Q: How does a nanobody grip a surface where nonpolar patches lie among arginines and aspartates? It has to cover the patches without stranding the charges. The target is a GNAT family acetyltransferase from Actinomycetes.

Its sequence: MTSRAVGTTLVRMRIRPAEDKDIPAITALHNWAIRETVALFHDDPVDEADRRQWLDDRRRRGFPVLVADDGEFCGWASYGPFRPSPGYRHTVENSVYVHPDAHGKGVGSKLMTALIDAARADDSVHAVIATIEGDNIGSLRLHEKLGFREVGRLPEVGRKFDRWLDLAYLELIVD

The starting nanobody: DVQLQASGGGSVQAGGSLRLSCVASQNIFDFFFLGWYRQVPGSQRERVALIKGLKIEYAGSVEGRFTISRDNAKNSIYLQMNNLKPEDSAVYYCRAVNSRSYWGQGTQVTVSS

Predicted complex (target, then binder):
Amino acid sequence: MTSRAVGTTLVRMRIRPAEDKDIPAITALHNWAIRETVALFHDDPVDEADRRQWLDDRRRRGFPVLVADDGEFCGWASYGPFRPSPGYRHTVENSVYVHPDAHGKGVGSKLMTALIDAARADDSVHAVIATIEGDNIGSLRLHEKLGFREVGRLPEVGRKFDRWLDLAYLELIVD
Amino acid sequence: DVQLQASGGGSVQAGGSLRLSCVASQNIFDFFFLGWYRQVPGSQRERVALIKGLKIEYAGSVEGRFTISRDNAKNSIYLQMNNLKPEDSAVYYCRAVNSRSYWGQGTQVTVSS
């Protein structure tokens, strides 16, 4: 975000529920992460209909999708099912993505703090799992500062950009 | 910064009804969760009802008797309480959650046998 119009009104960063108007920006950030990072192990971009269906499903199931907004879209975070088996129904997995133009503004910290506050208010949630690529030091540090602890690491379970990738599992118990 | 004003409590005989209201000082569409909690002296606050996006969850003790709802145009959430029992007597608090958790002041509900 190298240029942003700010009128006569002071604009602060808000963390708010995602709205349908956010779908283009969510889709673009998701596809950017597919193309440019190891945060997603997918190979193919998705369209806006895919992300609209994803958002509608999260809303219907009572999982939050949060957007950081300072007059422009800065990023999103959410939690959803960790695994499909009914025994995991009280464990969720989080995701957090910050627009590259919004780096250095504390966006990830604000999104994750709000997401954890939501998880603590959610009677159905006992545990939050973060699955983080093993060299993503920034995300590892962010989650550790929020009280997550690394509980396991799976070496070489992912493949992207012609290299093997480790996956770290971090856990926060919220109740 | 966010103010929640709860009202509508009172005294009622068992089997009766009350409707609680909570008015927010800002747009309630901006909150992730909206809910009602209750507390009996000497006990922890108990979750009664919670709106989570499009999903609504109730405590088992009130399911079928209580209904939470919202009116975005009035920045309000409501709790319709039917078939009240003496064990429903408590101070009732509304809650709104976004980057923080905000609480109303509470409104007393007293149910006589």
């Amino acid at each position: 975000m190298t240029s942003r119009a700010v009128g006569t009104t002071l604009v602060r960063m808000r963390i708010r529920p995602a709205e349908d108007k956010d779908i283009p920006a969510i889709t673009a950030l998701h596809n950017w992460a597919i193309r440019e990072t190891v945060a997603l192990f997918h190979d193919d971009p998705v369209d806006e209909a895919d992300r609209r269906q994803w958002l509608d499903d999260r809303r219907r199931r009572g999982f939050p999708v949060l957007v950081a907004d300072d007059g422009e879209f800065c990023g999103w975070a959410s939690y959803g099912p960790f695994r499909p088996s009914p025994g995991y129904r009280h464990t969720v997995e989080n995701s957090v993505y910050v627009h590259p133009d919004a780096h250095g503004k504390g966006v990830g910290s604000k999104l994750m703090t709000a997401l954890i506050d939501a998880a603590r208010a959610d009677d159905s949630v006992h545990a939050v799992i973060a699955t983080i690529e093993g060299d993503n030091i920034g995300s590892l540090r962010l989650h550790e500062k929020l009280g997550f602890r690394e509980v396991g690491r799976l070496p070489e379970v992912g493949r992207k950009f012609d290299r093997w990738l480790d996956l770290a599992y971090l856990e926060l118990i919220v109740d | 910064d966010v103010q929640l004003q709860a009202s509508g409590g009172g005294s009622v005989q068992a089997g009766g009804s009350l409707r609680l209201s909570c008015v927010a000082s800002q747009n309630i569409f901006d909150f992730f969760f909206l809910g009602w909690y209750r507390q009996v002296p000497g006990s922890q606050r108990e979750r009664v009802a919670l709106i989570k996006g499009l999903k609504i969850e109730y405590a088992g003790s009130v399911e079928g008797r209580f209904t939470i709802s919202r009116d975005n145009a009035k920045n309000s959430i409501y709790l319709q309480m039917n078939n009240l029992k003496p064990e429903d007597s408590a101070v009732y608090y509304c809650r709104a959650v976004n980057s923080r958790s905000y609480w109303g002041q509470g409104t007393q509900v007293t149910v006589s046998s």

A: The starting binder lays F32 and F33 on nonpolar target residues, while its R47 and K52 pair with the target's D123 and D122. All structures and binding outcomes here are computed predictions, not measurements. Numbering runs sequentially along each chain, not by an antibody scheme. Every mutation is in the binder, and the parent is the best design so far.

Q: Would you expect F29S/F33I/G53F to loosen this binder's hold?

A: Yes, the predicted hold loosens. In CDR2, F53 gains packing on the target's P17, R59, F63 and P64. In CDR1, however, S29 gives up the target's E19, and I33 keeps A121 but loses A118 and D122. Those losses may outweigh the gain.

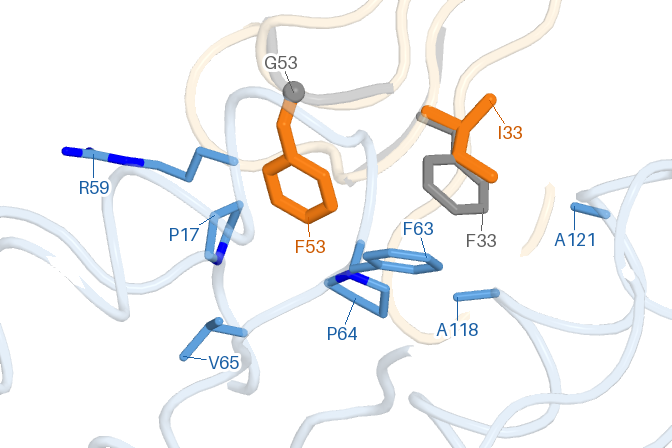
F33I and G53F near the target's P17, F63, P64 and A121, with old side chains gray, new ones orange and target residues blue. In every panel, a dashed line is a polar contact in that particular model; some don't hold up in repeat predictions, and the text doesn't count them.

Q: Does F29R/D30T/L54D improve complementarity?

A: No, predicted binding is about the same, so the parent stays. The binder loses packing on the target's E19 and R60 and a salt bridge to R14, suggesting these are dispensable. D54 keeps the backbone hydrogen bond to the target's R59.

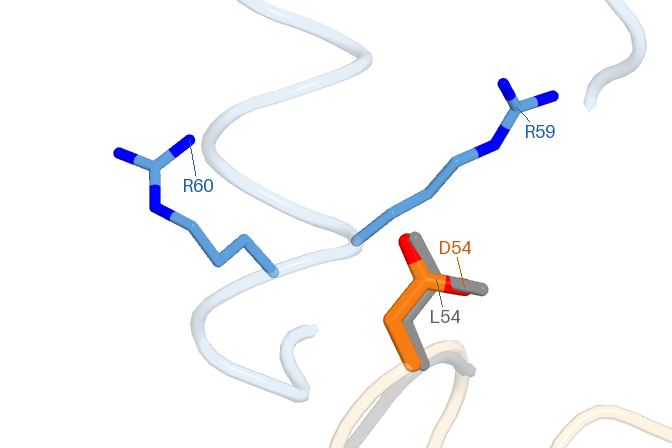
L54D beside the target's R59 and R60.

Q: Does G53F/L54E/K55R weaken binding?

A: No, it is predicted to strengthen it, and this mutant becomes the parent. Where glycine only grazed the target's R59, F53 covers P17, R59, G62, F63 and P64, this time with CDR1 intact. E54 and R55 keep their predecessors' contacts, and glutamate plausibly suits the target's nearby arginines. The mutations share the credit.

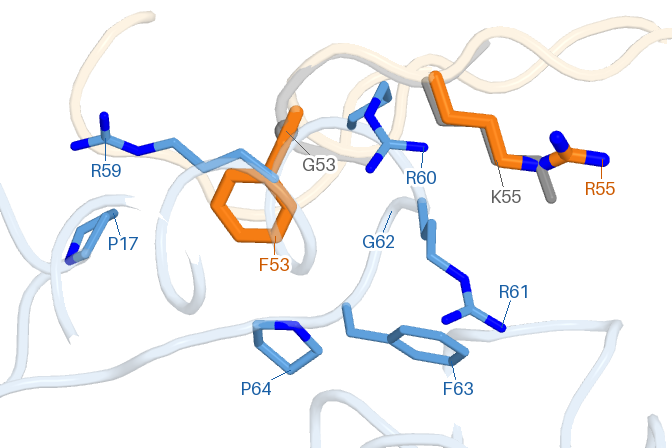
K55R and G53F by the target's P17 and R59 through P64.

Q: Should F53L/R55Q/S99N loosen the hold?

A: Yes, greatly: no reliable pose is predicted. The mutant replaces the ring at 53 and the arginine resting on the target's R61 and G62, along with a CDR3 serine that only brushes the target. The blame cannot be divided.

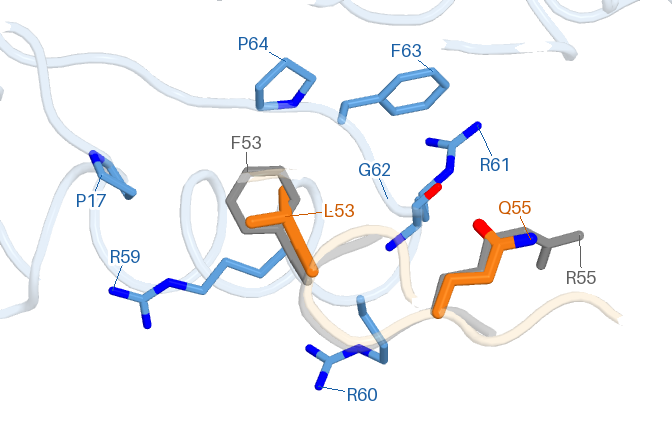
F53L and R55Q near the target's R59, R61, G62 and F63.

Q: Does F33P/K52N/E54D make a better fit?

A: No, predicted binding is far worse, with no dependable pose. In the parent, F33 covers the target's A118, A121 and D122, while K52 forms a salt bridge with D122 and a hydrogen bond with S124. Proline lacks that broad face, and asparagine that charge and reach.

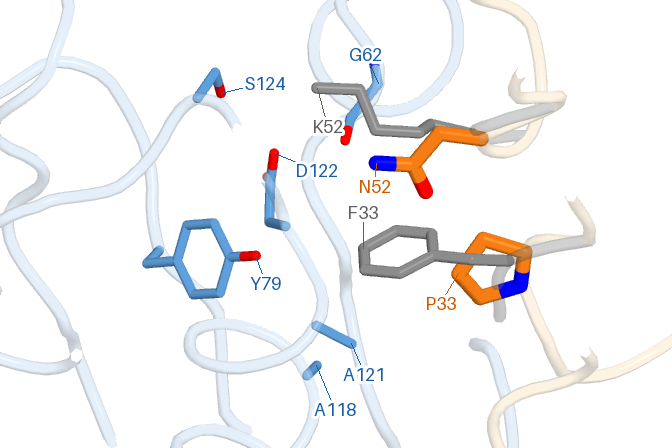
F33P and K52N, overlaid on the parent's pose, near the target's A118, A121, D122 and S124.

Q: Does F53Y/R55Q/S99Y weaken binding?

A: Yes, sharply, in the prediction. Y53 adds a hydrogen bond to the backbone of the target's V65, and Y99 rests on A114, but both Y53 and Q55 lose the target's G62. The added contacts evidently do not compensate.

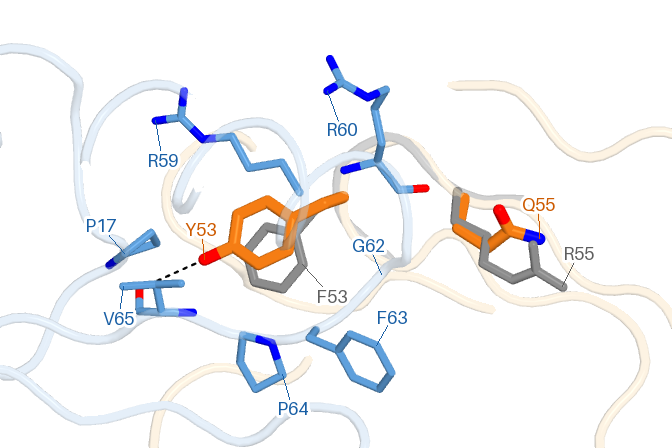
F53Y and R55Q near the target's R59, G62, F63 and V65.

Q: Would you expect F31Y/L50I/F53I to loosen the hold?

A: Yes, the modelled hold is looser. I53 retains the target's R59 and G62 but no longer reaches P17, F63 or P64, probably the main cost. Positions 31 and 50 lose only glancing contacts.

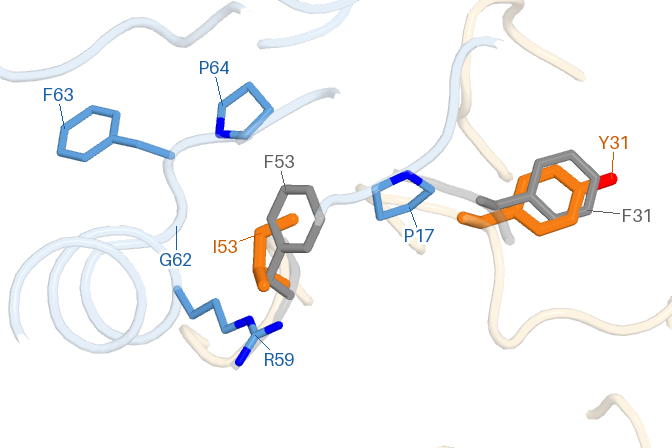
F53I and F31Y near the target's P17, R59, G62 and P64.

Q: Does K52V/S99T improve complementarity?

A: No, predicted binding falls steeply, and the pose becomes uncertain. Valine cannot supply lysine's bonds to the target's D122 and S124. That seems likelier to matter than the modest change at 99, though neither is tested alone.

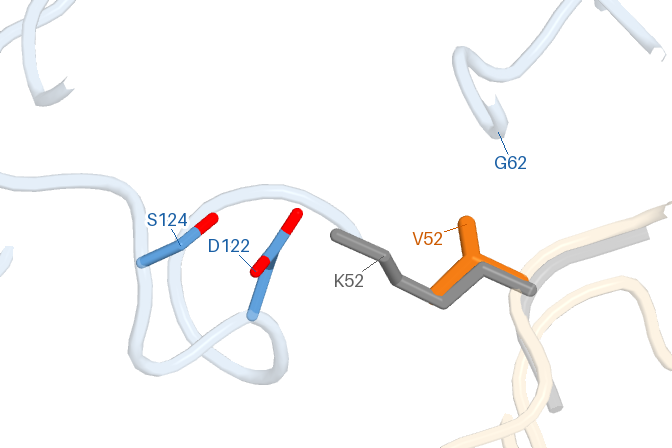
K52V by the target's G62, D122 and S124.

Q: Does L50I/F53Y/R55I weaken binding?

A: Yes, severely, with no trustworthy pose predicted. Position 50 scarcely meets the target, so suspicion falls on the added hydroxyl at 53 or the short, branched isoleucine replacing the arginine that lay on the target's R61 and G62.

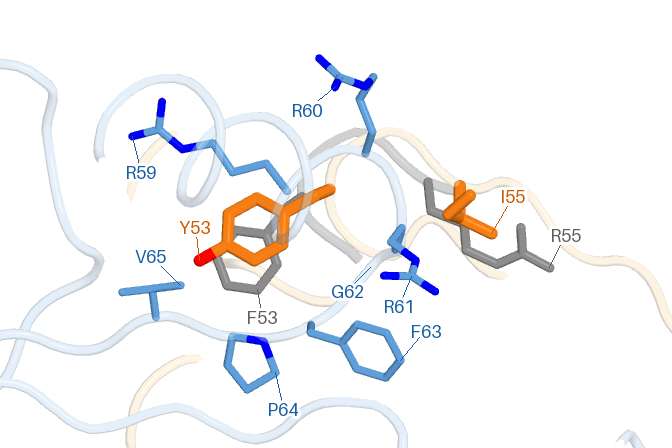
F53Y and R55I near the target's R61, G62, F63 and V65.

Q: Should F29L/R100G loosen the hold?

A: No, the predicted hold tightens, making this the parent. Neither old side chain has a steady contact in the preceding model. L29 now brushes the target's P17, G100 brushes D117, and the binder's F32 gains packing on A114. Glycine may let CDR3 settle closer, but these small changes explain little.

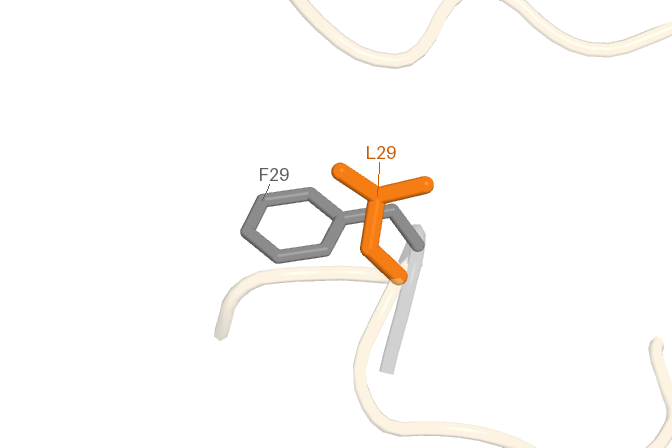
F29L, with no target residue close enough to be drawn.

Q: Does F32D/K52A/S99I improve the fit?

A: No, predicted binding is much worse, and no pose is convincing. Aspartate puts a charge where the binder's F32 lay against the target's R16, P17, L66 and A114, a mostly nonpolar patch. Alanine also removes the lysine paired with the target's D122. Either could be costly.

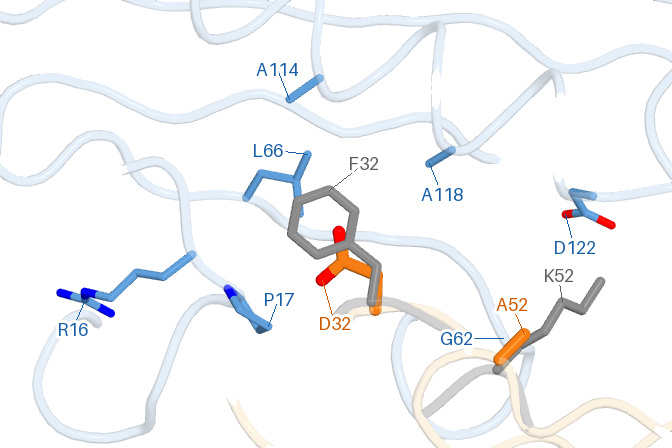
F32D and K52A, overlaid on the parent's pose, near the target's P17, L66, A114 and D122.

Q: Does F53P/R55S/S99G weaken binding?

A: Yes, the predicted loss is large. P53 keeps only the target's R59 and G62, and S55 loses R61. The binder's F32 also shifts from the target's R16 and A114 toward A118, so the smaller side chains seem to unsettle more than their own positions.

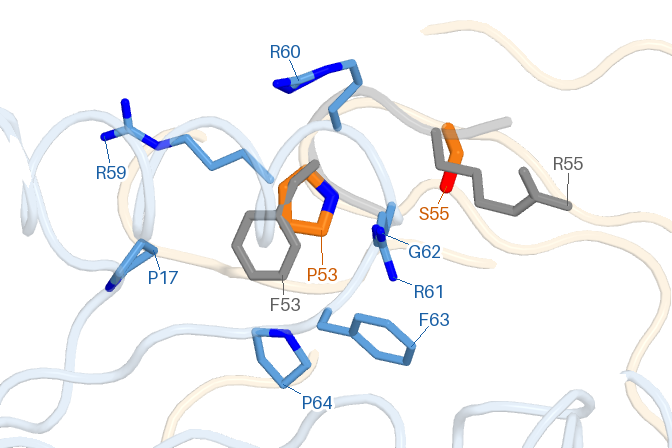
F53P and R55S near the target's P17, R59, R61 and G62.

Q: Would you expect E54D/S99R to loosen the hold?

A: Yes, it loosens in the prediction. Yet D54 adds a salt bridge with the target's R59, and R99 packs on I15, so the contacts do not explain it. Aspartate at 54 was tolerated in an earlier mutant, which points tentatively to position 99.

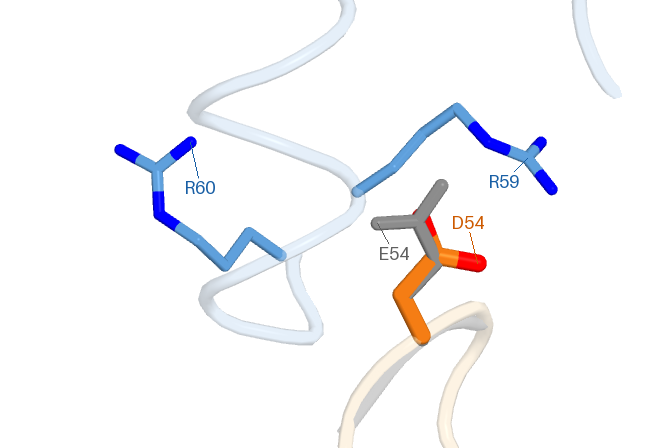
E54D beside the target's R59 and R60.

Q: Does D30Y/F53N/E57D improve complementarity?

A: Yes, predicted binding improves, and this becomes the parent. Y30 trades a salt bridge with the target's R14 for packing on R16. N53 surrenders most of the ring's packing but hydrogen-bonds to the backbone of the target's F63, while the binder's F33 moves from A121 onto P64. The binder's N98 and G100 gain hydrogen bonds to the target's I15 backbone and D117, respectively. This reseating may outweigh having D57 near the target's like-charged D122 and D123.

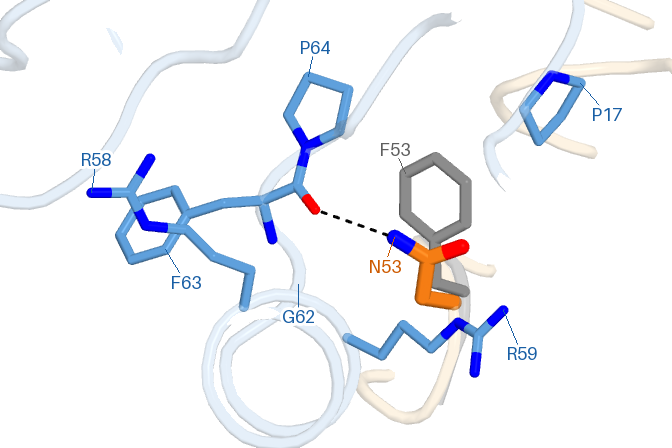
F53N near the target's P17, R59, F63 and P64.

Q: Does F33R/N53D weaken binding?

A: Yes, heavily, leaving no credible predicted pose. Arginine brings charge to the spot where F33 covered the target's P64 and A118. Aspartate lacks asparagine's amide hydrogens, so it probably cannot keep the bond to the target's F63 backbone.

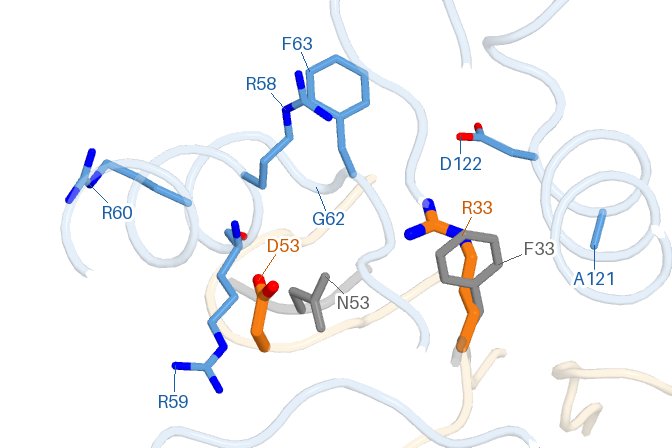
F33R and N53D, overlaid on the parent's pose, near the target's R59, F63, A121 and D122.

Q: Should N53L/R55Q/R95L loosen the hold?

A: Yes, the predicted hold is far looser. L53 packs on the target's R59, G62 and P64 but forfeits the hydrogen bond to F63. Q55 loses the target's G62, and L95 in CDR3 loses A121. A new hydrogen bond from Y30 to the target's R14 does not rescue it.

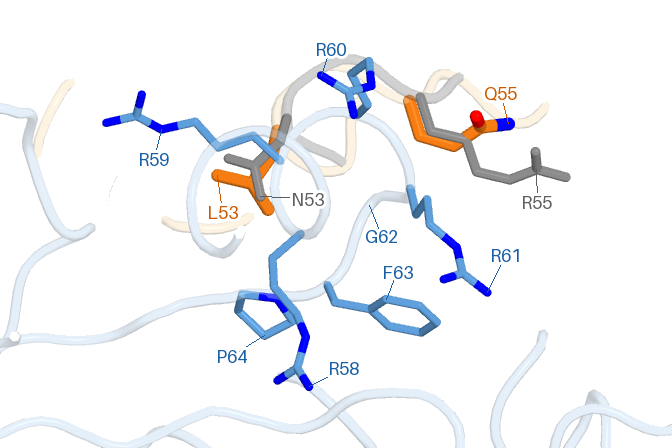
N53L and R55Q near the target's R59, R61, G62 and F63.

Q: Which design comes out best?

A: The one carrying F29L/D30Y/G53N/L54E/K55R/E57D/R100G. It is predicted to bind far better than the start, with a confidently modelled interface.

Its sequence: DVQLQASGGGSVQAGGSLRLSCVASQNILYFFFLGWYRQVPGSQRERVALIKNERIDYAGSVEGRFTISRDNAKNSIYLQMNNLKPEDSAVYYCRAVNSGSYWGQGTQVTVSS

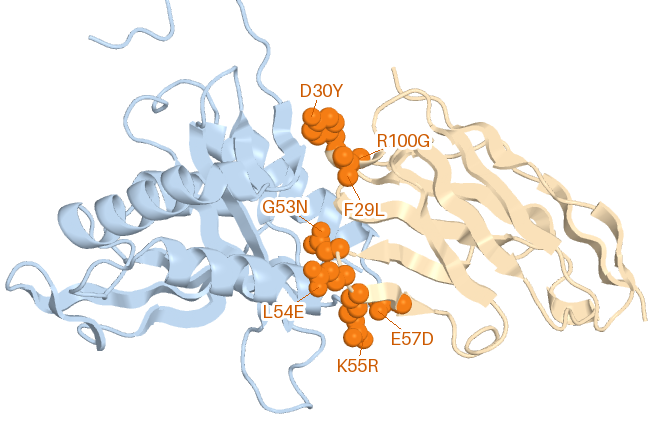
The final complex, with the target pale blue, the binder pale orange and side chains that differ from the start as orange spheres.

Q: What does this target want from a binder?

A: The predictions favor aromatic rings at binder positions 32 and 33, covering the target's P17, L66, A114, P64 and A118, with Y30 against R16. They favor positive charges at 47 and 52 for the target's D123 and D122, and a long basic side chain at 55 over R61 and G62. Position 53 can pack broadly with phenylalanine or hydrogen-bond with asparagine, while 54 holds the target's R59 through its backbone. In CDR3, R95 and V97 rest on the target's A121, and N98 and G100 supply hydrogen bonds.

The predictions disfavor charge at 32 or 33 and aliphatic replacements at 53. Every mutant that replaces F33, K52, R55 or S99 also fares worse, though always with other mutations present, so these are patterns to heed rather than isolated effects.